# Mutating a nanobody against a dihydroxyacetone kinase-like protein

The target was a dihydroxyacetone kinase-like protein from Rhizobiaceae, possibly one domain of it: MIRSLDLIEMFSEIAVAMTENRERLCQLDSEGGDGDHGMTMTYVFTALEDAFSALEPAATTPAELFDMTAETFLKVDSRAAALYASGFRRAGSVLMRRKTISPEEFGKALSAIGSSFRDKGKPGVERRNVADVWELAIGAYLDSLKQGLTLPEALDTALAAANNNRTMAEAGRKAGSDNKPDFTGYDAGGASALLIIRAMRDTFSE

The binder began as this nanobody: QVQLVESGGGLVQAEGSLRLSCLVSGDTIRKKIMGWYRQAPGKQREFVARILRRGTTAYADSVRGRFTISKDNSKKTLYLQMGSLQPEDTAVYYCRLLEDPSYWGQGTQVTVSS

Predicted structure:
């Protein structure tokens, strides 16, 4: 079962990942966007970290965390923020207001986020966008749960699927050699989605 | 059953340093989320620093670069190294073990004089 404490930790890991990759994401964004995607994602997730630090985890539900995340994205005027705001609102609405959620309920919330990207996003043609990355990751996650795999195993598979636009040698080398994800083949939204999936995997790996 | 006891507070002049300790009894602190909070007179308790299960650290903007959170699992102790202290850092500092339920220490007073 997944507790609000586990999700607060996950959001803190995401905030760190966005901060560490801010300039790289902005550089990717300047190739086809406004050049501020890394700033936007870093701002939102660090604001969430501050807001979540005031919470008592035992008195907070996972659904409430997703609602707060949606509210925080709404404060930013960008297309990426609008997609995430709608996505996290949908995720909050499909969850029961319980103290814990199952890996399957987590999968429903993640699928709800993905529906916003599909409904309001544009299809990626040359480079993977947020919708492409999310669909690959969450599809693999749900399939793994159907096969009886554990939450950590399902998230390992989700991350592997999200990385499946590179040769295995390149993926293995980057993962072992310099601690920075390879963004080749992703736009800025796809790259930040990859960082989110990686943070989820890292949070639940033990 | 779990208890958190803070120590290391006191009176210090501006630009000084202090090191706070939080001893945990009754449980391990290995792979636990822990943090420091503070409450100035007449204000709400506010976040200062947090250390996550995997060692990632986070800080409030007002202390980033001046304070360092760390822990020693074998001594069951959480630390806060506070440098470049200013009068606005004056508060009661609380240790927190973020669990379900959370545990809090009783607090230690830090007073920074100008």
């Amino acid at each position: 079962m997944i507790r609000s404490l586990d999700l607060i930790e996950m959001f803190s890991e995401i905030a760190v990942a966005m901060t560490e990759n801010r300039e790289r994401l902005c550089q990717l964004d300047s190739e086809g966007g406004d050049g501020d995607h890394g700033m936007t994602m870093t701002y939102v997730f660090t604001a969430l970290e501050d807001a979540f630090s005031a919470l008592e985890p035992a008195a907070t539900t996972p659904a409430e965390l997703f609602d707060m995340t949606a509210e925080t994205f709404l404060k930013v005027d960008s297309r990426a923020a609008a997609l995430y705001a709608s996505g996290f609102r949908r995720a909050g609405s499909v969850l029961m207001r319980r103290k814990t959620i199952s890996p399957e309920e987590f999968g429903k919330a993640l699928s709800a986020i993905g529906s916003s990207f599909r409904d309001k996003g544009k299809p990626g043609v040359e480079r993977r966008n947020v919708a492409d990355v999310w669909e690959l990751a969450i599809g693999a996650y749900l399939d793994s749960l159907k096969q009886g795999l554990t939450l950590p195993e399902a998230l390992d598979t989700a991350l592997a699927a999200a990385n499946n636009n590179r040769t295995m040698a390149e993926a293995g080398r980057k993962a072992g050699s310099d601690n920075k994800p390879d963004f080749t083949g992703y736009d800025a939204g796809g790259a930040s989605a990859l960082l989110i999936i990686r943070a989820m995997r890292d949070t639940f790996s033990e | 059953q779990v208890q958190l006891v803070e120590s290391g507070g006191g009176l210090v002049q501006a630009e000084g340093s202090l090191r706070l300790s939080c001893l945990v009894s009754g449980d391990t602190i290995r792979k636990k989320i822990m943090g420091w909070y503070r409450q100035a007179p007449g204000k709400q308790r506010e976040f200062v620093a947090r250390i996550l299960r995997r060692g990632t650290t986070a800080y409030a903007d007002s202390v980033r670069g001046r304070f360092t959170i760390s822990k020693d699992n074998s001594k069951k102790t959480l630390y806060l190294q506070m440098g470049s202290l200013q009068p606005e850092d004056t508060a009661v500092y609380y240790c927190r073990l973020l669990e379900d339920p959370s545990y809090w220490g009783q607090g230690t007073q830090v007073t920074v004089s100008s």

The site was largely helical, with acidic target residues such as Glu9, Glu13 and Glu49 among nonpolar ones such as Leu5 and Val16, and a loop carrying Glu56. All structures and binding outcomes here came from prediction, not experiment.

Nanobody residues are numbered sequentially, without an antibody scheme. Each step mutated the template, meaning the best design up to that point.

## Step 1: T56S and R96D

T56S in CDR2 and R96D in CDR3 brought a large predicted loss. Thr56 had hydrogen-bonded to target Glu13 and packed against Val16, while Arg96 had bonded to the target's Leu55 backbone and formed a salt bridge with its Glu56. The variant could not be placed reliably. Aspartate might have repelled that glutamate, but neither mutation was isolated.

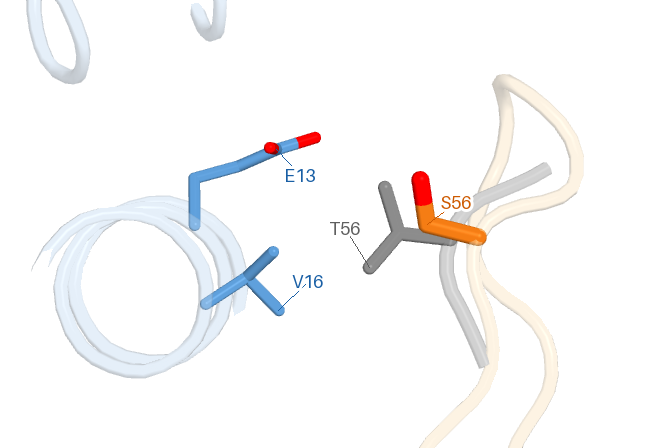
T56S is laid onto the earlier pose near target Glu13 and Val16, with the old side chain gray, the new one orange and target residues blue. Here and below, any dashes link polar atoms that lie close in one sampled model; the text counts only contacts that most of the models share.

## Step 2: R54A and T56D

With R54A and T56D, both in CDR2, the design badly underperformed in silico. Arg54 had rested against target Asp202, and Thr56 had bonded to Glu13. No trustworthy pose emerged, though removing a positive charge and adding a negative one plausibly suited this acidic surface poorly.

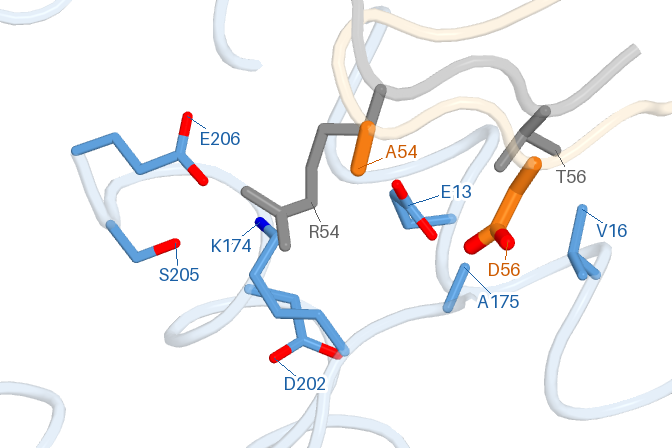
R54A and T56D are shown with target Glu13, Val16 and Asp202.

## Step 3: T56R and A58L

The CDR2 pair T56R and A58L was predicted to strengthen binding greatly. Arg56 kept the packing on target Val16 and formed salt bridges with Glu13 and Glu20. Where alanine had only grazed target Glu49, Leu58 packed against Ala15, Val16 and Glu49. Elsewhere some packing went, while binder Asp100 gained a salt bridge with target Arg3. Either charge pairing or nonpolar burial could have driven the gain. This became the template.

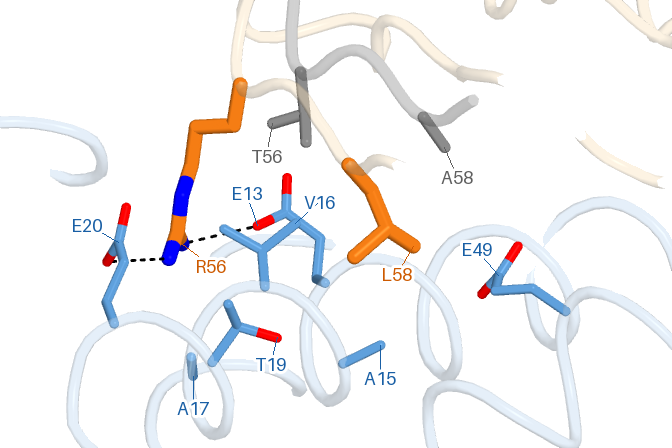
T56R and A58L are shown with target Glu13, Ala15, Val16, Glu20 and Glu49.

## Step 4: R56S

R56S left predicted binding about level. Serine still packed against target Val16 but gave up the salt bridges to Glu13 and Glu20. Those bridges apparently added little, which suggested that Leu58 had supplied much of the previous gain. The template kept Arg56.

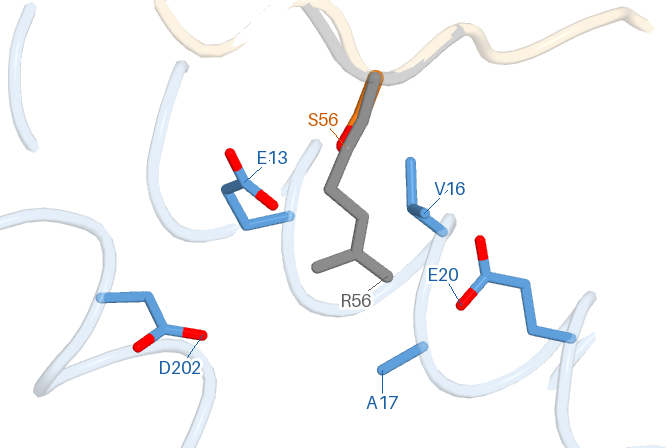
R56S is shown with target Glu13, Val16 and Glu20.

## Step 5: R53L

R53L, in CDR2, was predicted to impair binding severely. Leucine still packed on target Glu9 and bonded to it through the binder backbone, but lost arginine's salt bridge there and its hydrogen bond to the target's Thr203 backbone. CDR3 also lost its salt bridges to target Glu56 and Arg3. Packing alone seemed a poor substitute for a positive charge beside Glu9, and the template stayed.

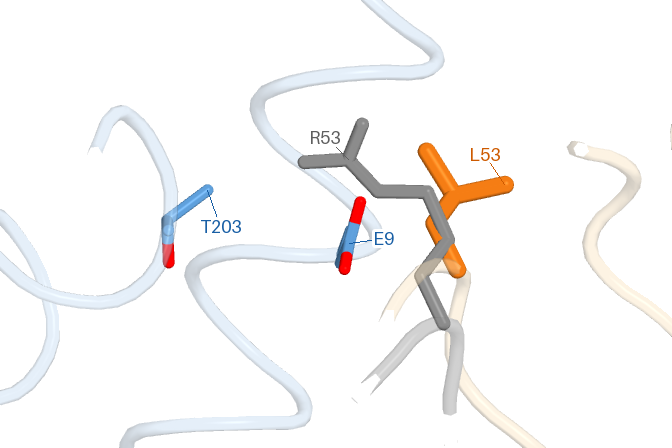
R53L is shown with target Glu9 and Thr203.

## Step 6: R53K and R54L

Under R53K and R54L, the modelled interface deteriorated. Lys53 preserved the salt bridge to target Glu9 but not the bond to Thr203. Leu54 still lay against target Asp202, without arginine's hydrogen bond to Ser205. The loss was milder than with R53L, consistent with charge mattering at position 53, although either mutation could have caused it.

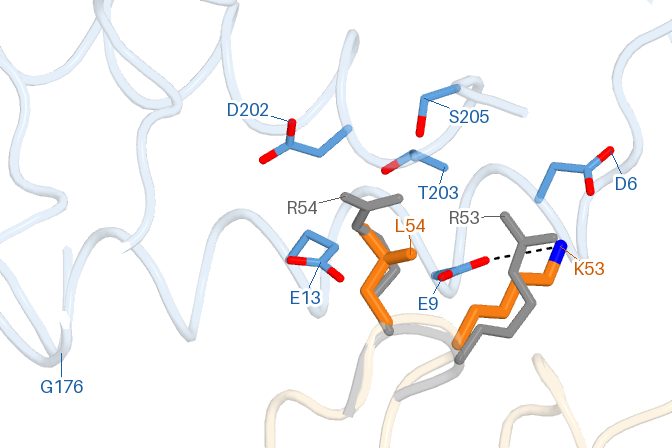
R53K and R54L are shown with target Glu9, Asp202, Thr203 and Ser205.

## Step 7: L52M and R53N

L52M and R53N in CDR2 produced a steep predicted loss. The pose shifted, and Met52 lay on target Ile8 and Glu9, whereas leucine had covered Ser12 and Glu13. Neutral Asn53 lost the Glu9 salt bridge and the Thr203 bond. That echoed R53L, though methionine may have shared the blame.

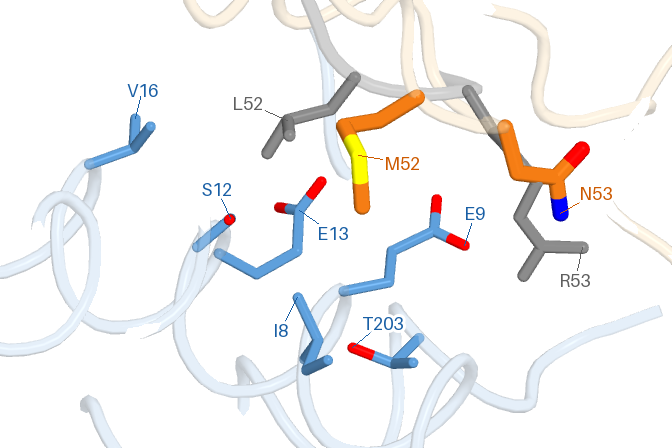
L52M and R53N are shown with target Ile8, Glu9, Ser12 and Glu13.

## Step 8: I33Y and L52K

Combining I33Y in CDR1 with L52K was predicted to weaken binding drastically. Ile33 had packed against target Glu9, and Leu52 against Ser12 and Glu13. The variant's placement was too uncertain to interpret. A bulky ring or a charged chain may have fitted poorly where compact aliphatic residues had met the helix.

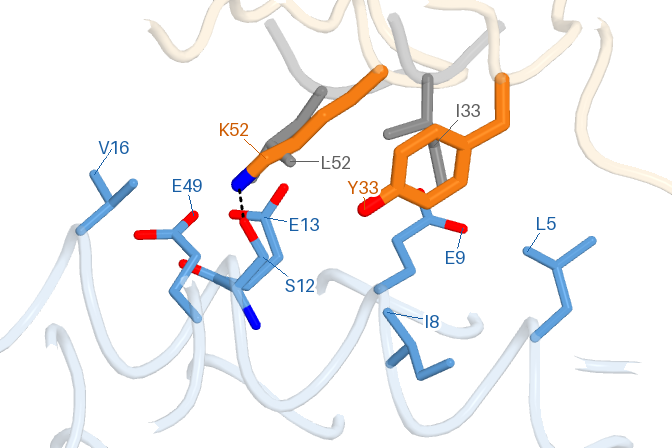
I33Y and L52K are shown with target Glu9, Ser12 and Glu13.

## Step 9: T57A

The CDR2 mutation T57A underperformed the template in silico. Threonine and alanine both merely brushed target Val16, so the contacts did not explain the loss. Threonine's branched side chain may have supported the local backbone shape.

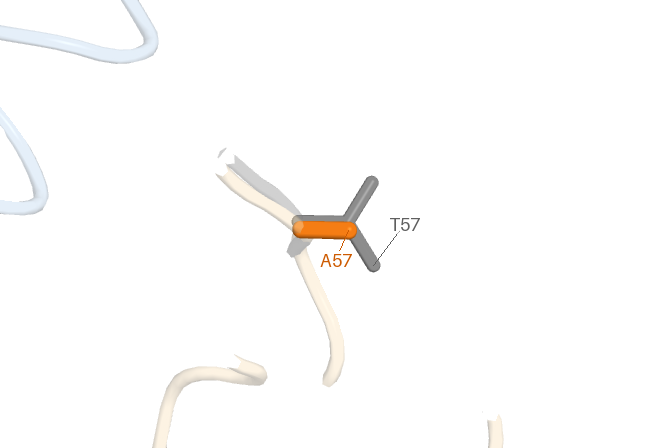
T57A is shown with no target residue close enough to be drawn.

## Step 10: R56I and S102G

R56I, paired with S102G in CDR3, gave a large predicted loss. Arg56 had bridged to target Glu13 and Glu20, and Ser102 had hydrogen-bonded to target Glu56 through both side chain and backbone. No dependable pose was found. Since R56S had been tolerated, isoleucine's shape or the change to flexible glycine seemed likelier causes than the missing charge.

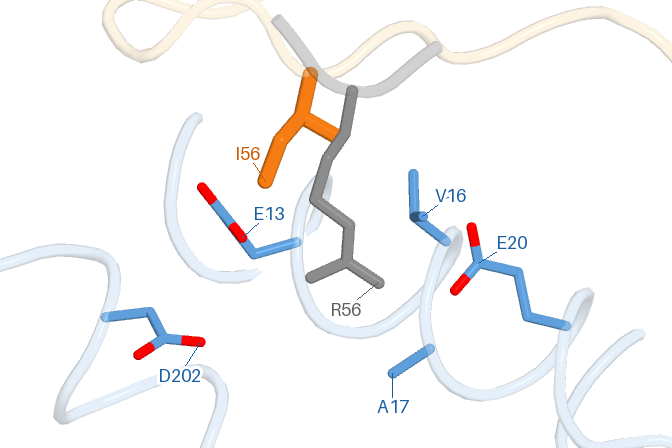
R56I is shown with target Glu13, Val16 and Glu20.

## Step 11: R56T and L58N

The modelled interface deteriorated sharply with R56T and L58N. In a shifted pose, Thr56 hydrogen-bonded to target Glu13 in place of the salt bridges. Asn58 bonded to target Ser12 and Glu49 but no longer packed on Ala15 or Val16. The new hydrogen bonds apparently could not make up for that nonpolar contact.

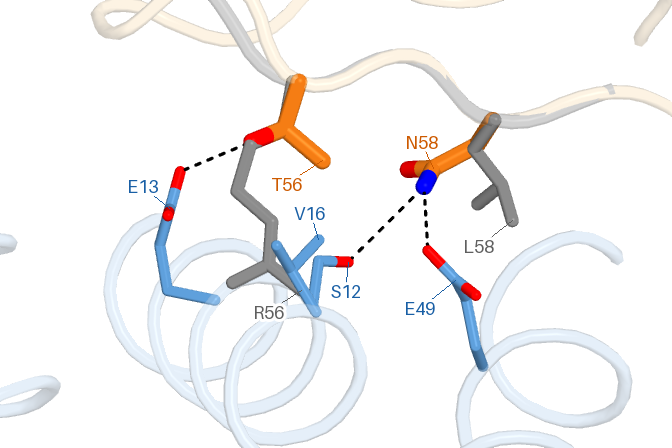
L58N and R56T are shown with target Ser12, Glu13, Val16 and Glu49, with the old binder laid onto the new pose.

## Step 12: R56S and L58N

R56S with L58N was predicted to impair binding heavily. Both new residues packed on target Val16, but Asn58 lost leucine's contacts with Ala15 and Glu49. Binder Ser102 also lost its side-chain bond to target Glu56. Because R56S alone had been neutral, this comparison pointed to L58N, presumably because a polar amide covered that patch poorly.

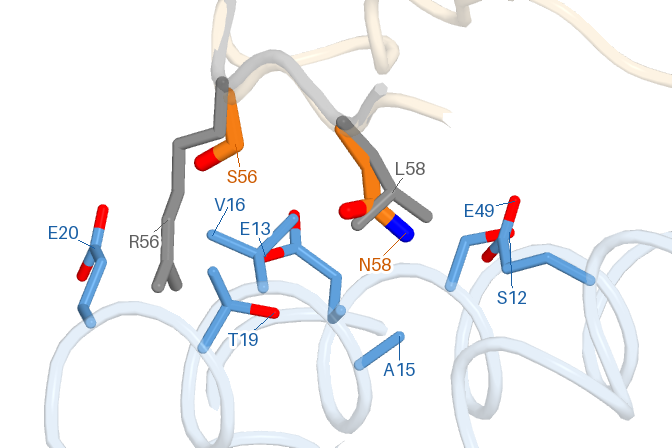
L58N and R56S are shown with target Glu13, Ala15, Val16 and Glu49.

## Step 13: R56K and S102H

R56K and S102H fell far short of the template in silico. Lys56 bridged to target Glu13 and Asp202 instead of Glu13 and Glu20. His102 packed against target Glu56 and Pro57 without serine's hydrogen bonds, and binder Arg96 lost its salt bridge to Glu56. Crowding by histidine was a plausible cause, though it was not tested alone.

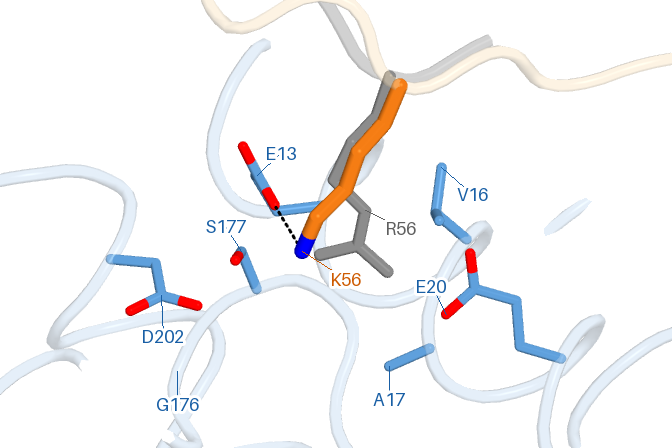
R56K is shown with target Glu13, Val16, Glu20 and Asp202.

## Step 14: P101K

P101K, in CDR3, was predicted to improve binding. Like proline, lysine made only glancing contact with target Glu56. Next door, binder Asp100 traded packing on target Leu5 and Ala58 for a backbone-to-backbone hydrogen bond with Ala58, perhaps because removing proline freed the loop. Binder Arg53 lost its bond to target Thr203, which was evidently dispensable. The variant became the template.

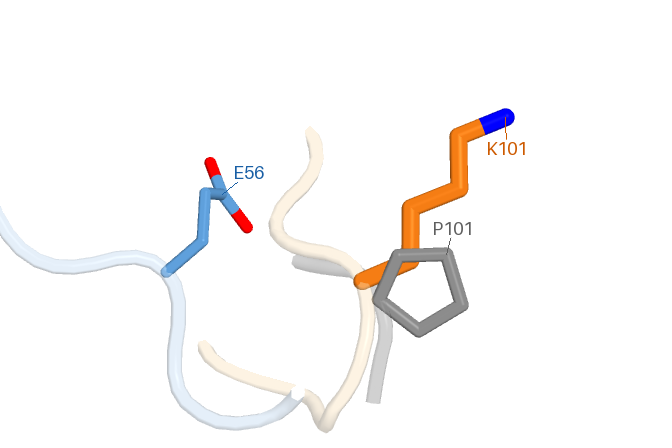
P101K is shown with target Glu56.

## Step 15: R56Y and L98V

R56Y and the CDR3 mutation L98V were predicted to weaken binding considerably. Tyr56 packed on target Glu13 and Val16 without salt bridges. Leu98 had nestled against target Leu5 and Pro57, which the shorter valine scarcely reached. Losing that nonpolar contact was a reasonable explanation, though tyrosine's bulk could also have contributed.

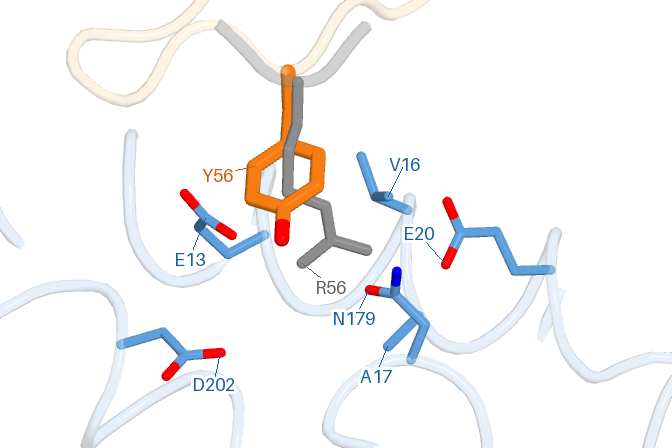
R56Y is shown with target Glu13, Val16 and Glu20.

## Step 16: K32A and E99T

K32A in CDR1 and E99T in CDR3 yielded a predicted gain. Position 32 had no consistent target contact before or after, and position 99 only skimmed target Leu5 and Pro57. Elsewhere, binder Tyr37 gained a hydrogen bond to the target's Glu49 backbone, Phe47 packed on target Thr46, and Arg50 bridged to target Glu9. The effect looked indirect and could not be assigned to either mutation. Both entered the template.

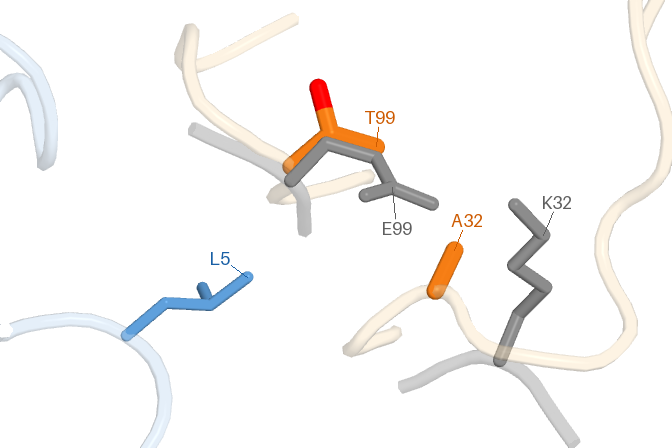
E99T and K32A are shown with target Leu5.

## Step 17: R54H and L58F

After R54H and L58F, the modelled interface deteriorated markedly. His54 only brushed target Asp202, on which arginine had packed. Phe58 kept leucine's contacts and added target Thr46, yet the Tyr37, Phe47 and Arg50 contacts gained in the previous step disappeared. The ring may have crowded its neighbours, but histidine's share remained unknown.

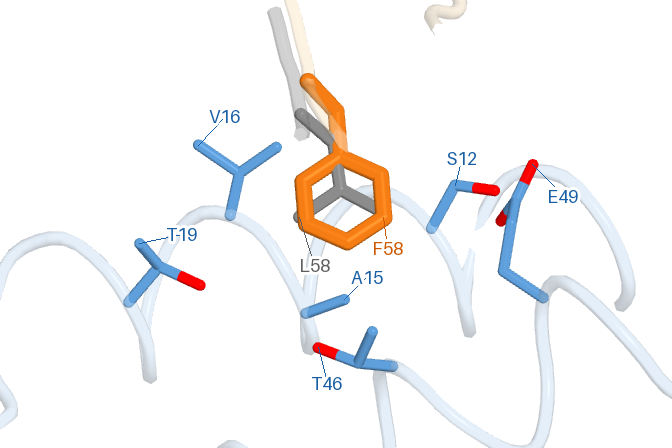
L58F is shown with target Ala15, Val16, Thr46 and Glu49.

## Step 18: R56S and R96S

R56S with R96S made no appreciable difference to predicted binding. Ser56 again kept only the packing on target Val16. Ser96 gave up arginine's bonds to the target backbone at Phe52, Ser53 and Leu55, and binder Arg50 lost its bonds to target Glu9 and Ser12. The contacts did not explain this tolerance. In hindsight, step 1 may have reflected aspartate's charge more than arginine's absence, though on a different template. The template was retained.

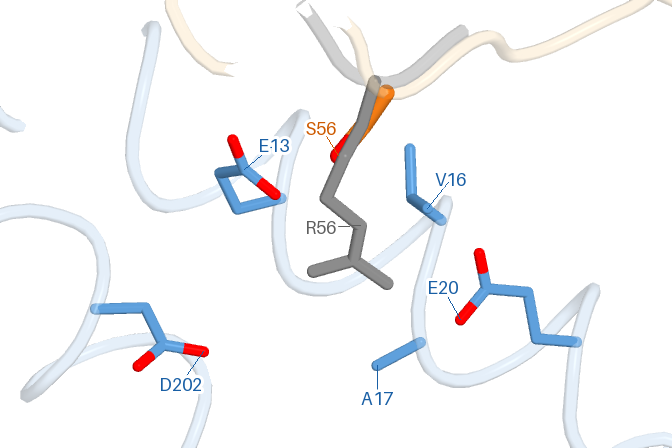
R56S is shown with target Glu13, Val16 and Glu20.

## The resulting design

The best design came from step 16 and carried K32A, T56R, A58L, E99T and P101K: QVQLVESGGGLVQAEGSLRLSCLVSGDTIRKAIMGWYRQAPGKQREFVARILRRGRTLYADSVRGRFTISKDNSKKTLYLQMGSLQPEDTAVYYCRLLTDKSYWGQGTQVTVSS

It far outperformed the starting nanobody in silico, and its interface was predicted with confidence.

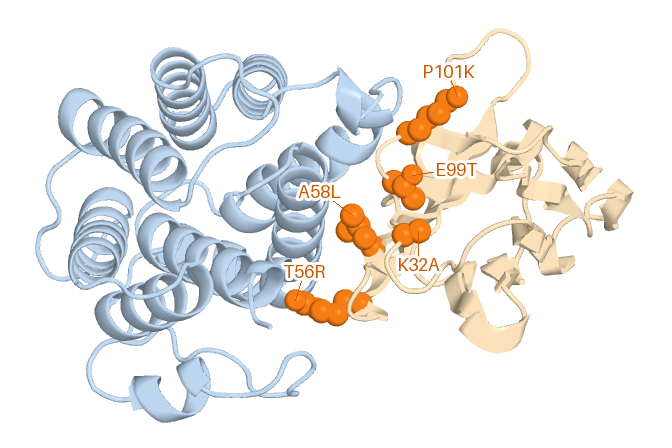
The whole final complex is shown with the target pale blue, the binder pale orange and the side chains that differ from the start as orange spheres.

## What this target wants from a binder

The predictions most clearly favored leucine at binder position 58, covering target Ala15, Val16 and Glu49, and a positive residue at 53, preferably arginine, paired with target Glu9. Proline at 101 was better replaced by lysine, and Thr57 was worth keeping.

With evidence only from paired mutations, they also favored aliphatic Ile33 and Leu52 along the helix bearing target Glu9, Arg54 against target Asp202, Leu98 against target Leu5 and Pro57, and a small hydrogen-bonding Ser102 beside target Glu56. Ala32 and Thr99 were favored as a pair. Positions 56 and 96 accepted serine as well as arginine, so their conspicuous polar contacts appeared optional.

The predictions argued against neutral residues at 53 and asparagine at 58. More tentatively, they disfavored an aromatic ring at 58, a shorter side chain at 98, and aspartate at 56 or 96, facing the target's acidic residues.